Researcher: The target is a DUF2384 domain-containing protein from Lacihabitans, possibly just one domain of it.

Target sequence: MGLFVVEDVQYTYGSTPKERSVLDIIKSVREGMKYDSFANLSLKMPFTISEWSSFLHVSERTMLRYKNDNLSFDAAQTDKIYQLSMIYEKGLSVFGEKVYFDIWLNTQNVALGGLKPKELLDNSFGLGLVSDELIRIEHGVLA

Starting nanobody, numbered sequentially along the chain: QVQLVESGGGLVQPGRSLRLSCAASGYDFSLFSRAWYRQAPGKQRELVASILYSGSTNYADSVKGRFTISRDNGKNTVYLQMNSLKPEDTAVYYCNVWLFDYWGQGTQVTVSS

Backbone model:
Amino acid sequence: MGLFVVEDVQYTYGSTPKERSVLDIIKSVREGMKYDSFANLSLKMPFTISEWSSFLHVSERTMLRYKNDNLSFDAAQTDKIYQLSMIYEKGLSVFGEKVYFDIWLNTQNVALGGLKPKELLDNSFGLGLVSDELIRIEHGVLA
Amino acid sequence: QVQLVESGGGLVQPGRSLRLSCAASGYDFSLFSRAWYRQAPGKQRELVASILYSGSTNYADSVKGRFTISRDNGKNTVYLQMNSLKPEDTAVYYCNVWLFDYWGQGTQVTVSS
């Protein structure tokens, strides 16, 4: 199962179509997501600007500045926005309807130590717990 | 930056088939819902087909049984197989990544004798 056995260390990254696709992703993340793009997706997700500020580890004042000047989020913030977006898409698929998933995000959950799932979205361990719970629900293992 | 590029449109006779492709770059969208919309002259853009993260699909009533949406996550690409084309299917077809509201520039499909 050795997927990446490298026999020639001189092989340069980006010389195959797959590797060029990964380089494009890295470039996009490094350029950062503009606030207007973030604003569009945030309208579809059930989080306040205060909650987003917590998830992205920026002040609400900084978020307002990004909004007013259409600034780009940095690479780490952009990556976090994409990670939260992937979890949200998974939840929509698992629950079938937005209203049910949005309620789940905001409801205390025994499987998550009595916390609301949305309270766990501000750090990588919490994202992992929420993602794992969604996977269990998706595969028919009821919580 | 994220780009979506549609291809595969053209002029065809009624009853024929076309396969549209939408290649995405700038991020891996394999875990996101993808969709095809179309816009005929003077009309609003309408949803044609969608495919969710789970693989579940949804179709407009006007295309059910004739169109099939599919995806190849290894190529970051979504497809629309359009069979039994009718003049009413004439439109510019757009793909999008639903959550981010990312759109391609569109590909023209014209169904005419």
């Amino acid at each position: 199962m050795g997927l990446f056995v490298v026999e020639d260390v001189q092989y340069t990254y980006g010389s195959t179509p797959k590797e060029r696709s990964v380089l494009d992703i890295i470039k996009s993340v490094r350029e950062g997501m503009k606030y207007d793009s973030f604003a569009n997706l945030s309208l579809k997700m059930p989080f306040t600007i205060s909650e987003w500020s917590s998830f992205l580890h920026v002040s609400e004042r900084t978020m307002l500045r990004y909004k007013n000047d259409n600034l780009s989020f940095d690479a780490a913030q952009t990556d976090k926005i994409y990670q939260l977006s992937m979890i949200y898409e998974k939840g929509l698929s698992v629950f079938g309807e937005k209203v049910y998933f949005d309620i789940w995000l905001n409801t205390q959950n025994v499987a998550l130590g009595g916390l609301k799932p949305k309270e766990l979205l501000d750090n990588s361990f919490g994202l992992g717990l929420v993602s794992d719970e969604l996977i269990r629900i998706e595969h028919g293992v009821l919580a | 930056q994220v780009q979506l590029v549609e291809s595969g449109g053209g002029l065809v006779q009624p009853g024929r088939s076309l396969r549209l492709s939408c290649a995405a770059s700038g991020y891996d969208f394999s875990l996101f819902s993808r969709a095809w919309y179309r816009q005929a002259p003077g009309k609003q853009r309408e949803l044609v087909a969608s495919i969710l993260y789970s693989g579940s699909t949804n179709y407009a009533d006007s295309v059910k049984g004739r169109f099939t949406i599919s995806r190849d996550n290894g190529k970051n690409t979504v497809y629309l197989q359009m069979n039994s084309l009718k003049p009413e299917d004439t439109a510019v077809y757009y793909c999008n990544v639903w959550l981010f509201d990312y759109w391609g520039q569109g590909t023209q499909v014209t169904v005419s004798s």

Modeller: All structures and binding effects here come from computation, not measurement.

Researcher: Give me a call on S54G: keep, cut, or indifferent?

Modeller: Keep; predicted binding improves, making this the baseline. In CDR2, Ser54 only grazes target Ser93, whereas glycine hydrogen-bonds to it through the backbone. Glycine's flexibility may let the loop settle closer.

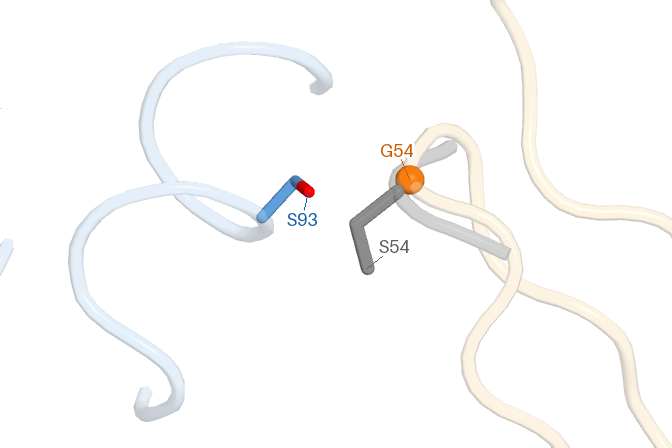
S54G beside target Ser93, with the old side chain gray, the new one orange and target residues blue. Only one of the repeated predictions is pictured each time, with dashes for its possible hydrogen bonds; a bond that most other predictions lack is treated as absent in the text.

Researcher: Say what D28L/Y53S does to the interaction with the target.

Modeller: It tightens the predicted interaction and becomes the baseline. In CDR1, Asp28 hardly reaches target Ile25; leucine packs against the target's Asp24, Ile25 and Tyr82, with a backbone bond to Asp24. Ser53 gives up tyrosine's CDR2 packing, and the pose shifts, bringing binder Tyr27 to target Arg20, Ser21 and Asp24. Leucine plausibly suits this partly hydrophobic patch, but neither change is tested alone.

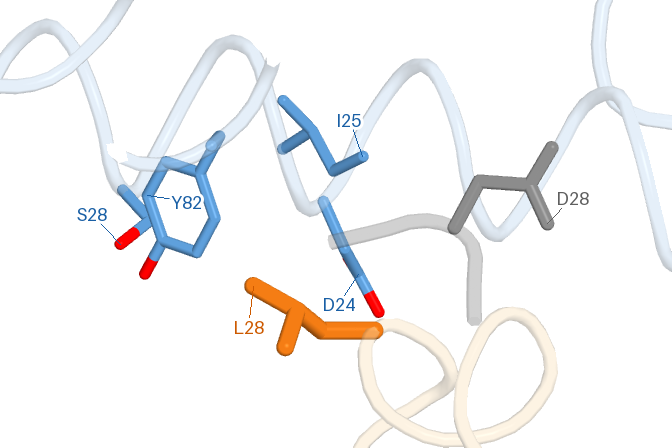
D28L with target Asp24, Ile25, Ser28 and Tyr82.

Researcher: Is Y102F harmful or helpful to the complex?

Modeller: Neither; it is predicted to be roughly neutral, so the baseline stays. Removing this CDR3 hydroxyl removes a hydrogen bond to target Ser37, which apparently contributes little.

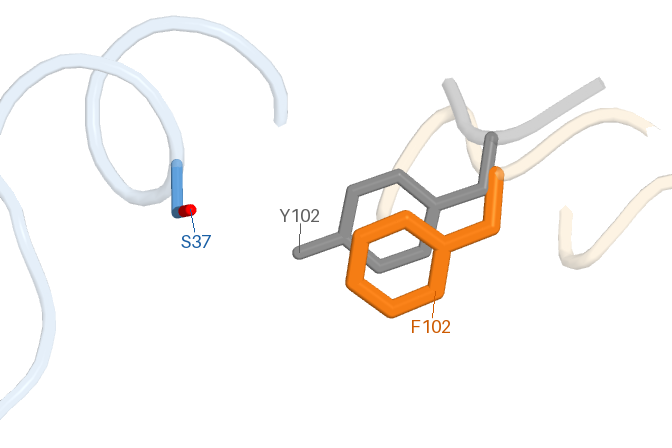
Y102F near target Ser37.

Researcher: Predict the outcome of Y27Q/S30G/F100L on complex formation.

Modeller: Complex formation is predicted to be disfavoured. Gln27 keeps tyrosine's backbone bonds, but Gly30 loses serine's hydrogen bond to target Ser21. In CDR3, Leu100 loses phenylalanine's packing against target Leu41 and Tyr82. Either loss could matter.

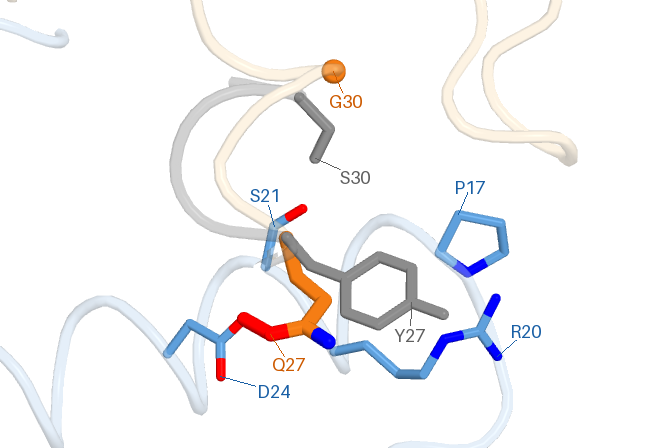
Y27Q and S30G with target Pro17, Arg20, Ser21 and Asp24.

Researcher: Keep, cut, or indifferent on F32I?

Modeller: Cut; predicted binding worsens sharply. The CDR1 ring of Phe32 lies against target Ser85, Met86 and Glu89. Isoleucine retains only Glu89, and the pose shifts, pulling binder Leu28 off target Tyr82. A flat ring probably covers this helix better than a branched side chain.

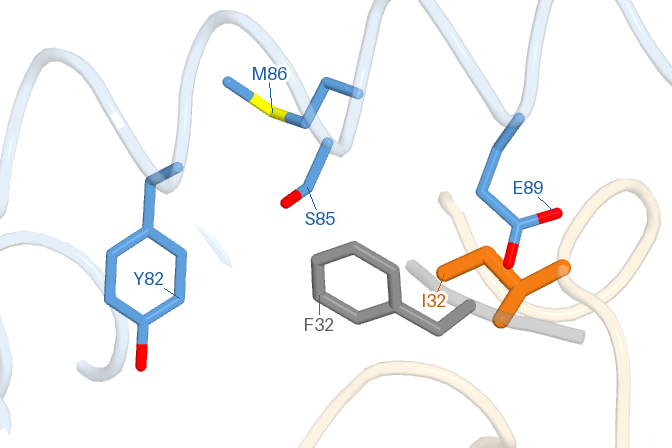
F32I with target Tyr82, Ser85, Met86 and Glu89.

Researcher: What does L99F do to the interaction?

Modeller: It loosens the predicted interaction greatly, leaving no reliable pose. Leu99, in CDR3, nestles against target Met45 and Ser85, where a rigid ring may not fit.

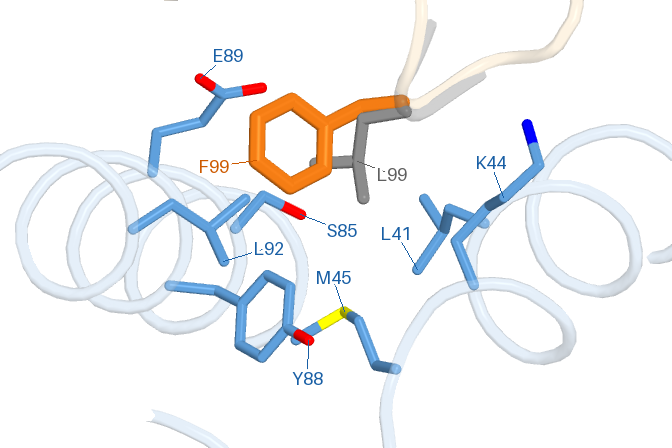
L99F overlaid on the baseline pose, with target Leu41, Lys44, Met45 and Ser85.

Researcher: Is Y27I/F32H/D101L harmful or helpful?

Modeller: Very harmful in the prediction, with no dependable placement. The changes replace Tyr27 beside target Arg20, make the ring against target Met86 more polar, and remove the salt bridge from CDR3's Asp101 to target Lys44. This candidate cannot separate their effects.

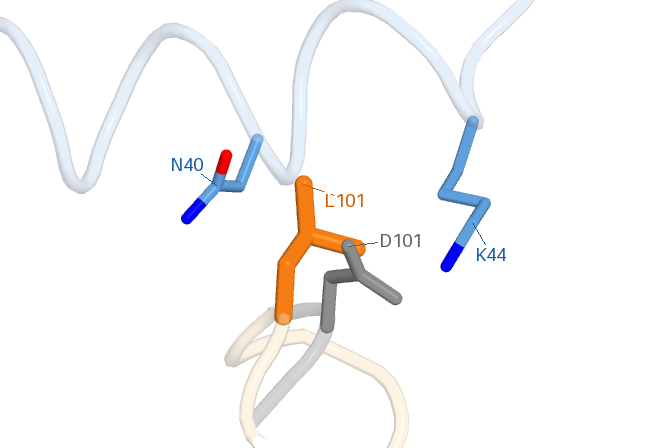
D101L overlaid on the baseline pose, with target Asn40 and Lys44.

Researcher: Predict how S33T/D101N affects complex formation.

Modeller: It is predicted to be strongly disfavoured, and no convincing pose emerges. Ser33, in CDR1, hydrogen-bonds to target Glu89 through side chain and backbone. Threonine keeps a hydroxyl, whereas Asn101 lacks the charge that pairs with target Lys44. I suspect the charge, though both change together.

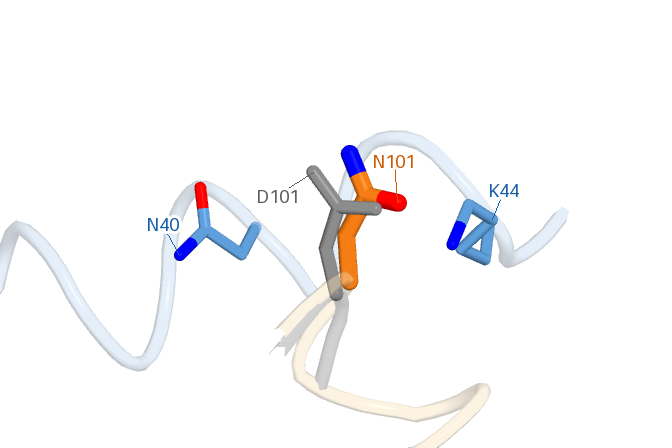
D101N overlaid on the baseline pose, with target Asn40 and Lys44.

Researcher: Give me a call on L28P/F29V/L31G.

Modeller: Cut; predicted binding worsens. Pro28 keeps only target Ile25 of leucine's partners, and Gly31 loses leucine's packing on target Ser21 and Ile25. Position 29 makes no lasting contact either way. The pose shifts and binder Tyr27 loses its backbone bonds, suggesting that CDR1 needs its hydrophobic bulk to stay seated.

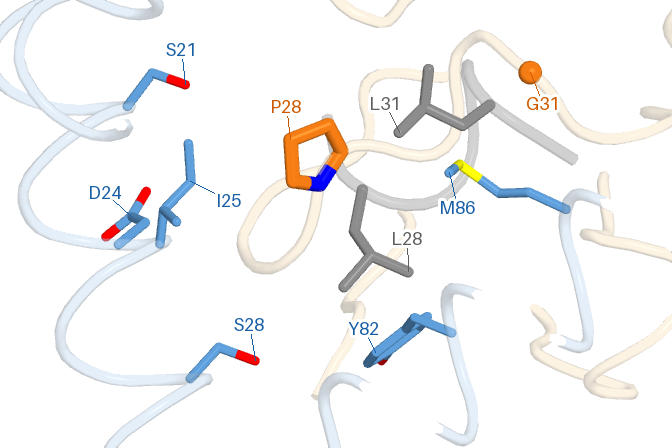
L28P and L31G with target Ser21, Asp24, Ile25 and Tyr82.

Researcher: Say what L31E/G54E/L99T does to the interaction.

Modeller: It loosens it severely in the prediction, with no trustworthy pose. Glu31 puts charge where leucine meets target Ile25, Glu54 removes glycine's flexibility near target Ser93, and Thr99 is shorter and more polar than the leucine against target Met45. Any could contribute.

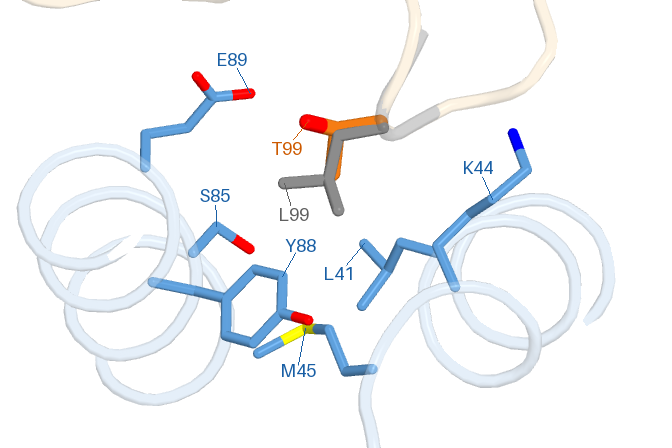
L99T overlaid on the baseline pose, with target Leu41, Lys44, Met45 and Ser85.

Researcher: Is D101L alone harmful or helpful?

Modeller: It is predicted to be very harmful, again without a reliable pose. Asp101 rests against target Asn40 and pairs with target Lys44, and leucine cannot supply that charge. This change could by itself account for the earlier Y27I/F32H/D101L result.

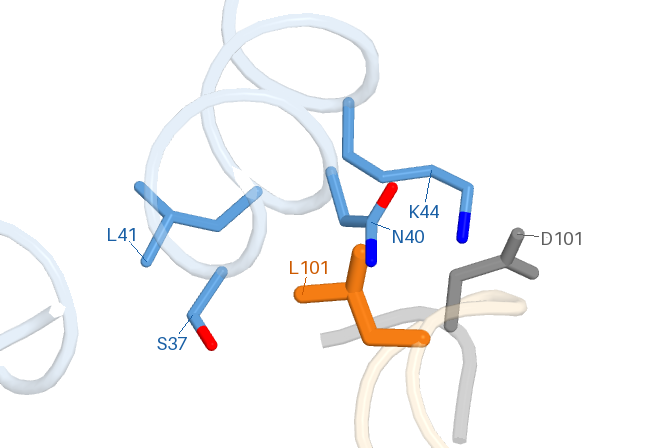
D101L overlaid on the baseline pose, with target Ser37, Asn40, Leu41 and Lys44.

Researcher: Predict the outcome of L28W.

Modeller: Complex formation is predicted to be strongly disfavoured. Tryptophan still packs on target Asp24, Ile25 and Tyr82 and adds Ser21, although leucine's backbone bond goes and binder Leu52 leaves target Ser93. The contacts don't explain so large a drop; the ring may be too bulky.

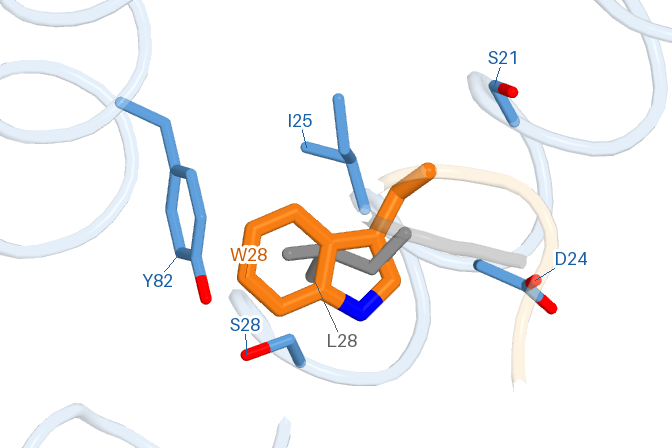
L28W with target Ser21, Asp24, Ile25 and Tyr82.

Researcher: G26S: keep, cut, or indifferent?

Modeller: Keep; predicted binding improves, and this becomes the baseline. Either residue at this CDR1 position merely brushes target Asp24. Binder Leu99 gains packing on target Lys44 while binder Leu28 loses its backbone bond, so the contacts offer no clear reason.

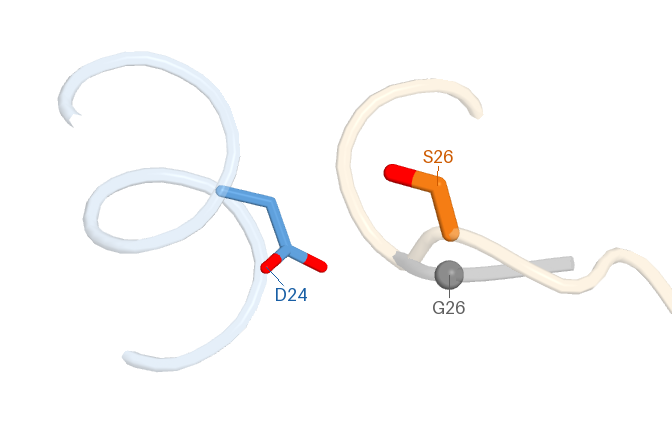
G26S beside target Asp24.

Researcher: What does W98Y do to the interaction?

Modeller: It loosens the predicted interaction. Trp98, in CDR3, spans target Lys44, Tyr88, Leu92 and Lys98, with a backbone bond to Lys44. Tyrosine keeps only the Lys44 packing, so the broader indole seems necessary to cover this surface.

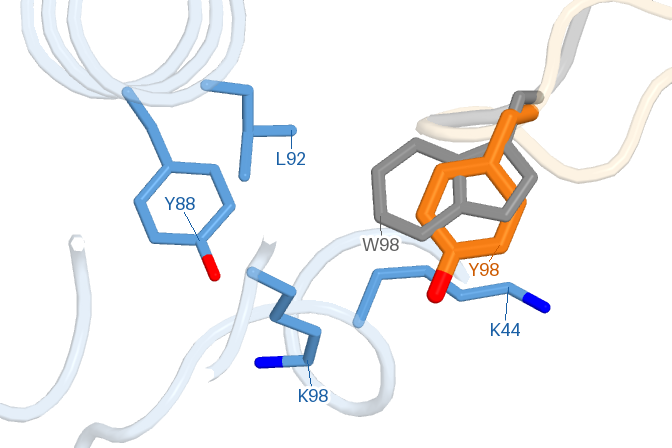
W98Y with target Lys44, Tyr88, Leu92 and Lys98.

Researcher: Is S33V/S53R harmful or helpful?

Modeller: Very harmful by prediction; no credible pose is found. Val33 lacks the hydroxyl that bonds to target Glu89, and Arg53 adds bulk and charge where serine just skims that glutamate. The hydroxyl is a plausible cause, but it isn't isolated.

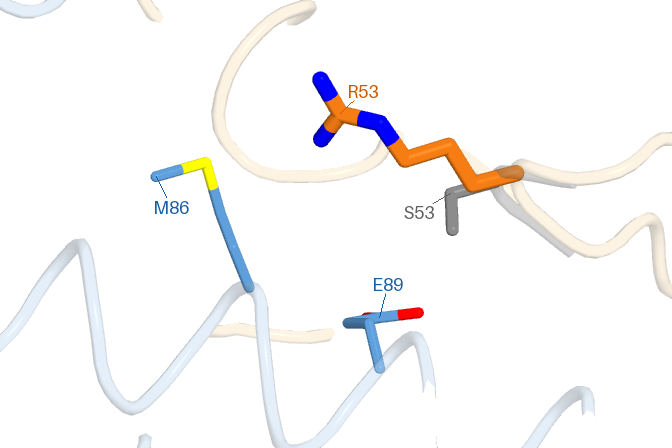
S53R overlaid on the baseline pose, with target Met86 and Glu89.

Researcher: Predict the effect of L52S on complex formation.

Modeller: It is predicted to leave it essentially unaffected, so the baseline stands. Serine loses leucine's CDR2 packing against target Ser93, which appears dispensable.

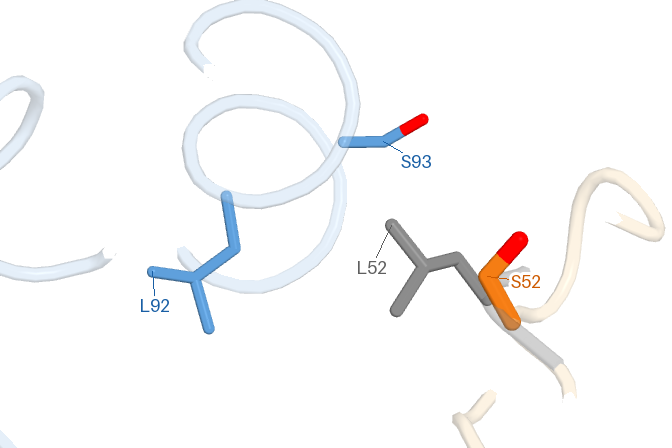
L52S with target Leu92 and Ser93.

Researcher: Give me a call on Y27S/L31V/L99R.

Modeller: Cut; predicted binding worsens, and the nanobody docks differently. Ser27 and Val31 leave the target's Ser21 region for Gln83 and nearby surfaces. Arg99 abandons leucine's site by target Leu41 and Met45, forming a salt bridge with target Glu138 but approaching the like-charged Lys90. The original hydrophobic site probably accommodates arginine poorly, though the other changes may also drive the move.

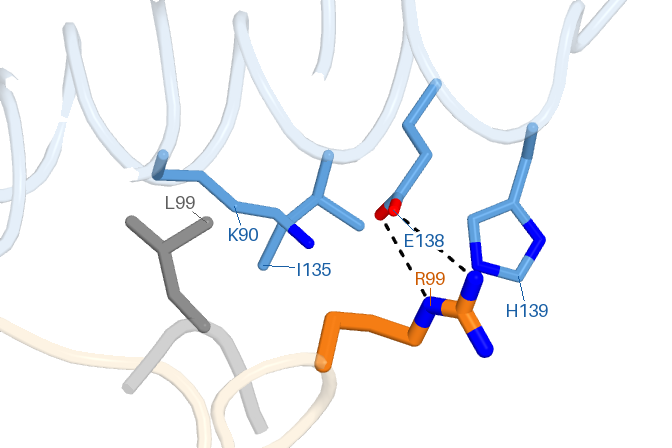
L99R with the old binder overlaid on the new pose, near target Lys90, Ile135, Glu138 and His139.

Researcher: Say what L31F/S33T/S56N does to the interaction.

Modeller: It tightens the predicted interaction and is carried forward. Phe31 keeps leucine's contacts with target Ser21 and Ile25 and extends to the hydrophobic Val22 and Met86. Thr33 preserves the bonds to target Glu89. In CDR2, Asn56 hydrogen-bonds to the backbone and side chain of target Ser93, where serine had no stable contact. No change earns sole credit, but threonine being tolerated here points to D101N as the problem in S33T/D101N.

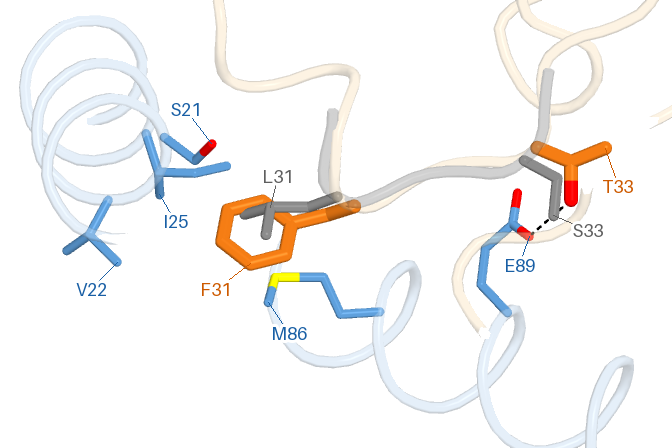
L31F and S33T with target Ser21, Val22, Ile25, Met86 and Glu89.

Researcher: Which design comes out best overall?

Modeller: That one, carrying G26S/D28L/L31F/S33T/Y53S/S54G/S56N. It is predicted to bind far better than the start, with a confidently modelled interface.

Final sequence: QVQLVESGGGLVQPGRSLRLSCAASSYLFSFFTRAWYRQAPGKQRELVASILSGGNTNYADSVKGRFTISRDNGKNTVYLQMNSLKPEDTAVYYCNVWLFDYWGQGTQVTVSS

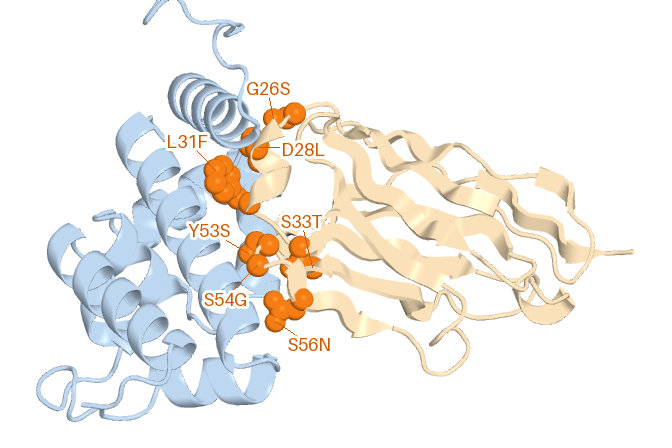
The final complex, with the target pale blue, the binder pale orange and side chains that differ from the start as orange spheres.

Researcher: What does this target want from a binder?

Modeller: The predictions favour a hydrophobic CDR1 against the target's Ile25, Tyr82 and Met86: leucine at binder position 28 and phenylalanine at 32, with phenylalanine also fitting at 31. Serine or threonine at 33 supplies a hydroxyl for target Glu89. In CDR2, they favour glycine at 54 and accommodate asparagine at 56, both near target Ser93.

In CDR3, they favour tryptophan at 98 across target Lys44 and Leu92, leucine at 99 against target Met45, and probably phenylalanine at 100. Aspartate is favoured at 101 near target Asn40 and Lys44, although its salt bridge is not evident in the final model. Binder Leu52 and the Tyr102 hydroxyl seem optional.

They argue against oversized rings at 28 or 99, smaller side chains at 32 or 98, and removing the charge at 101. Charged residues at 31 or 99 also look unfavourable, though those appear only alongside other changes.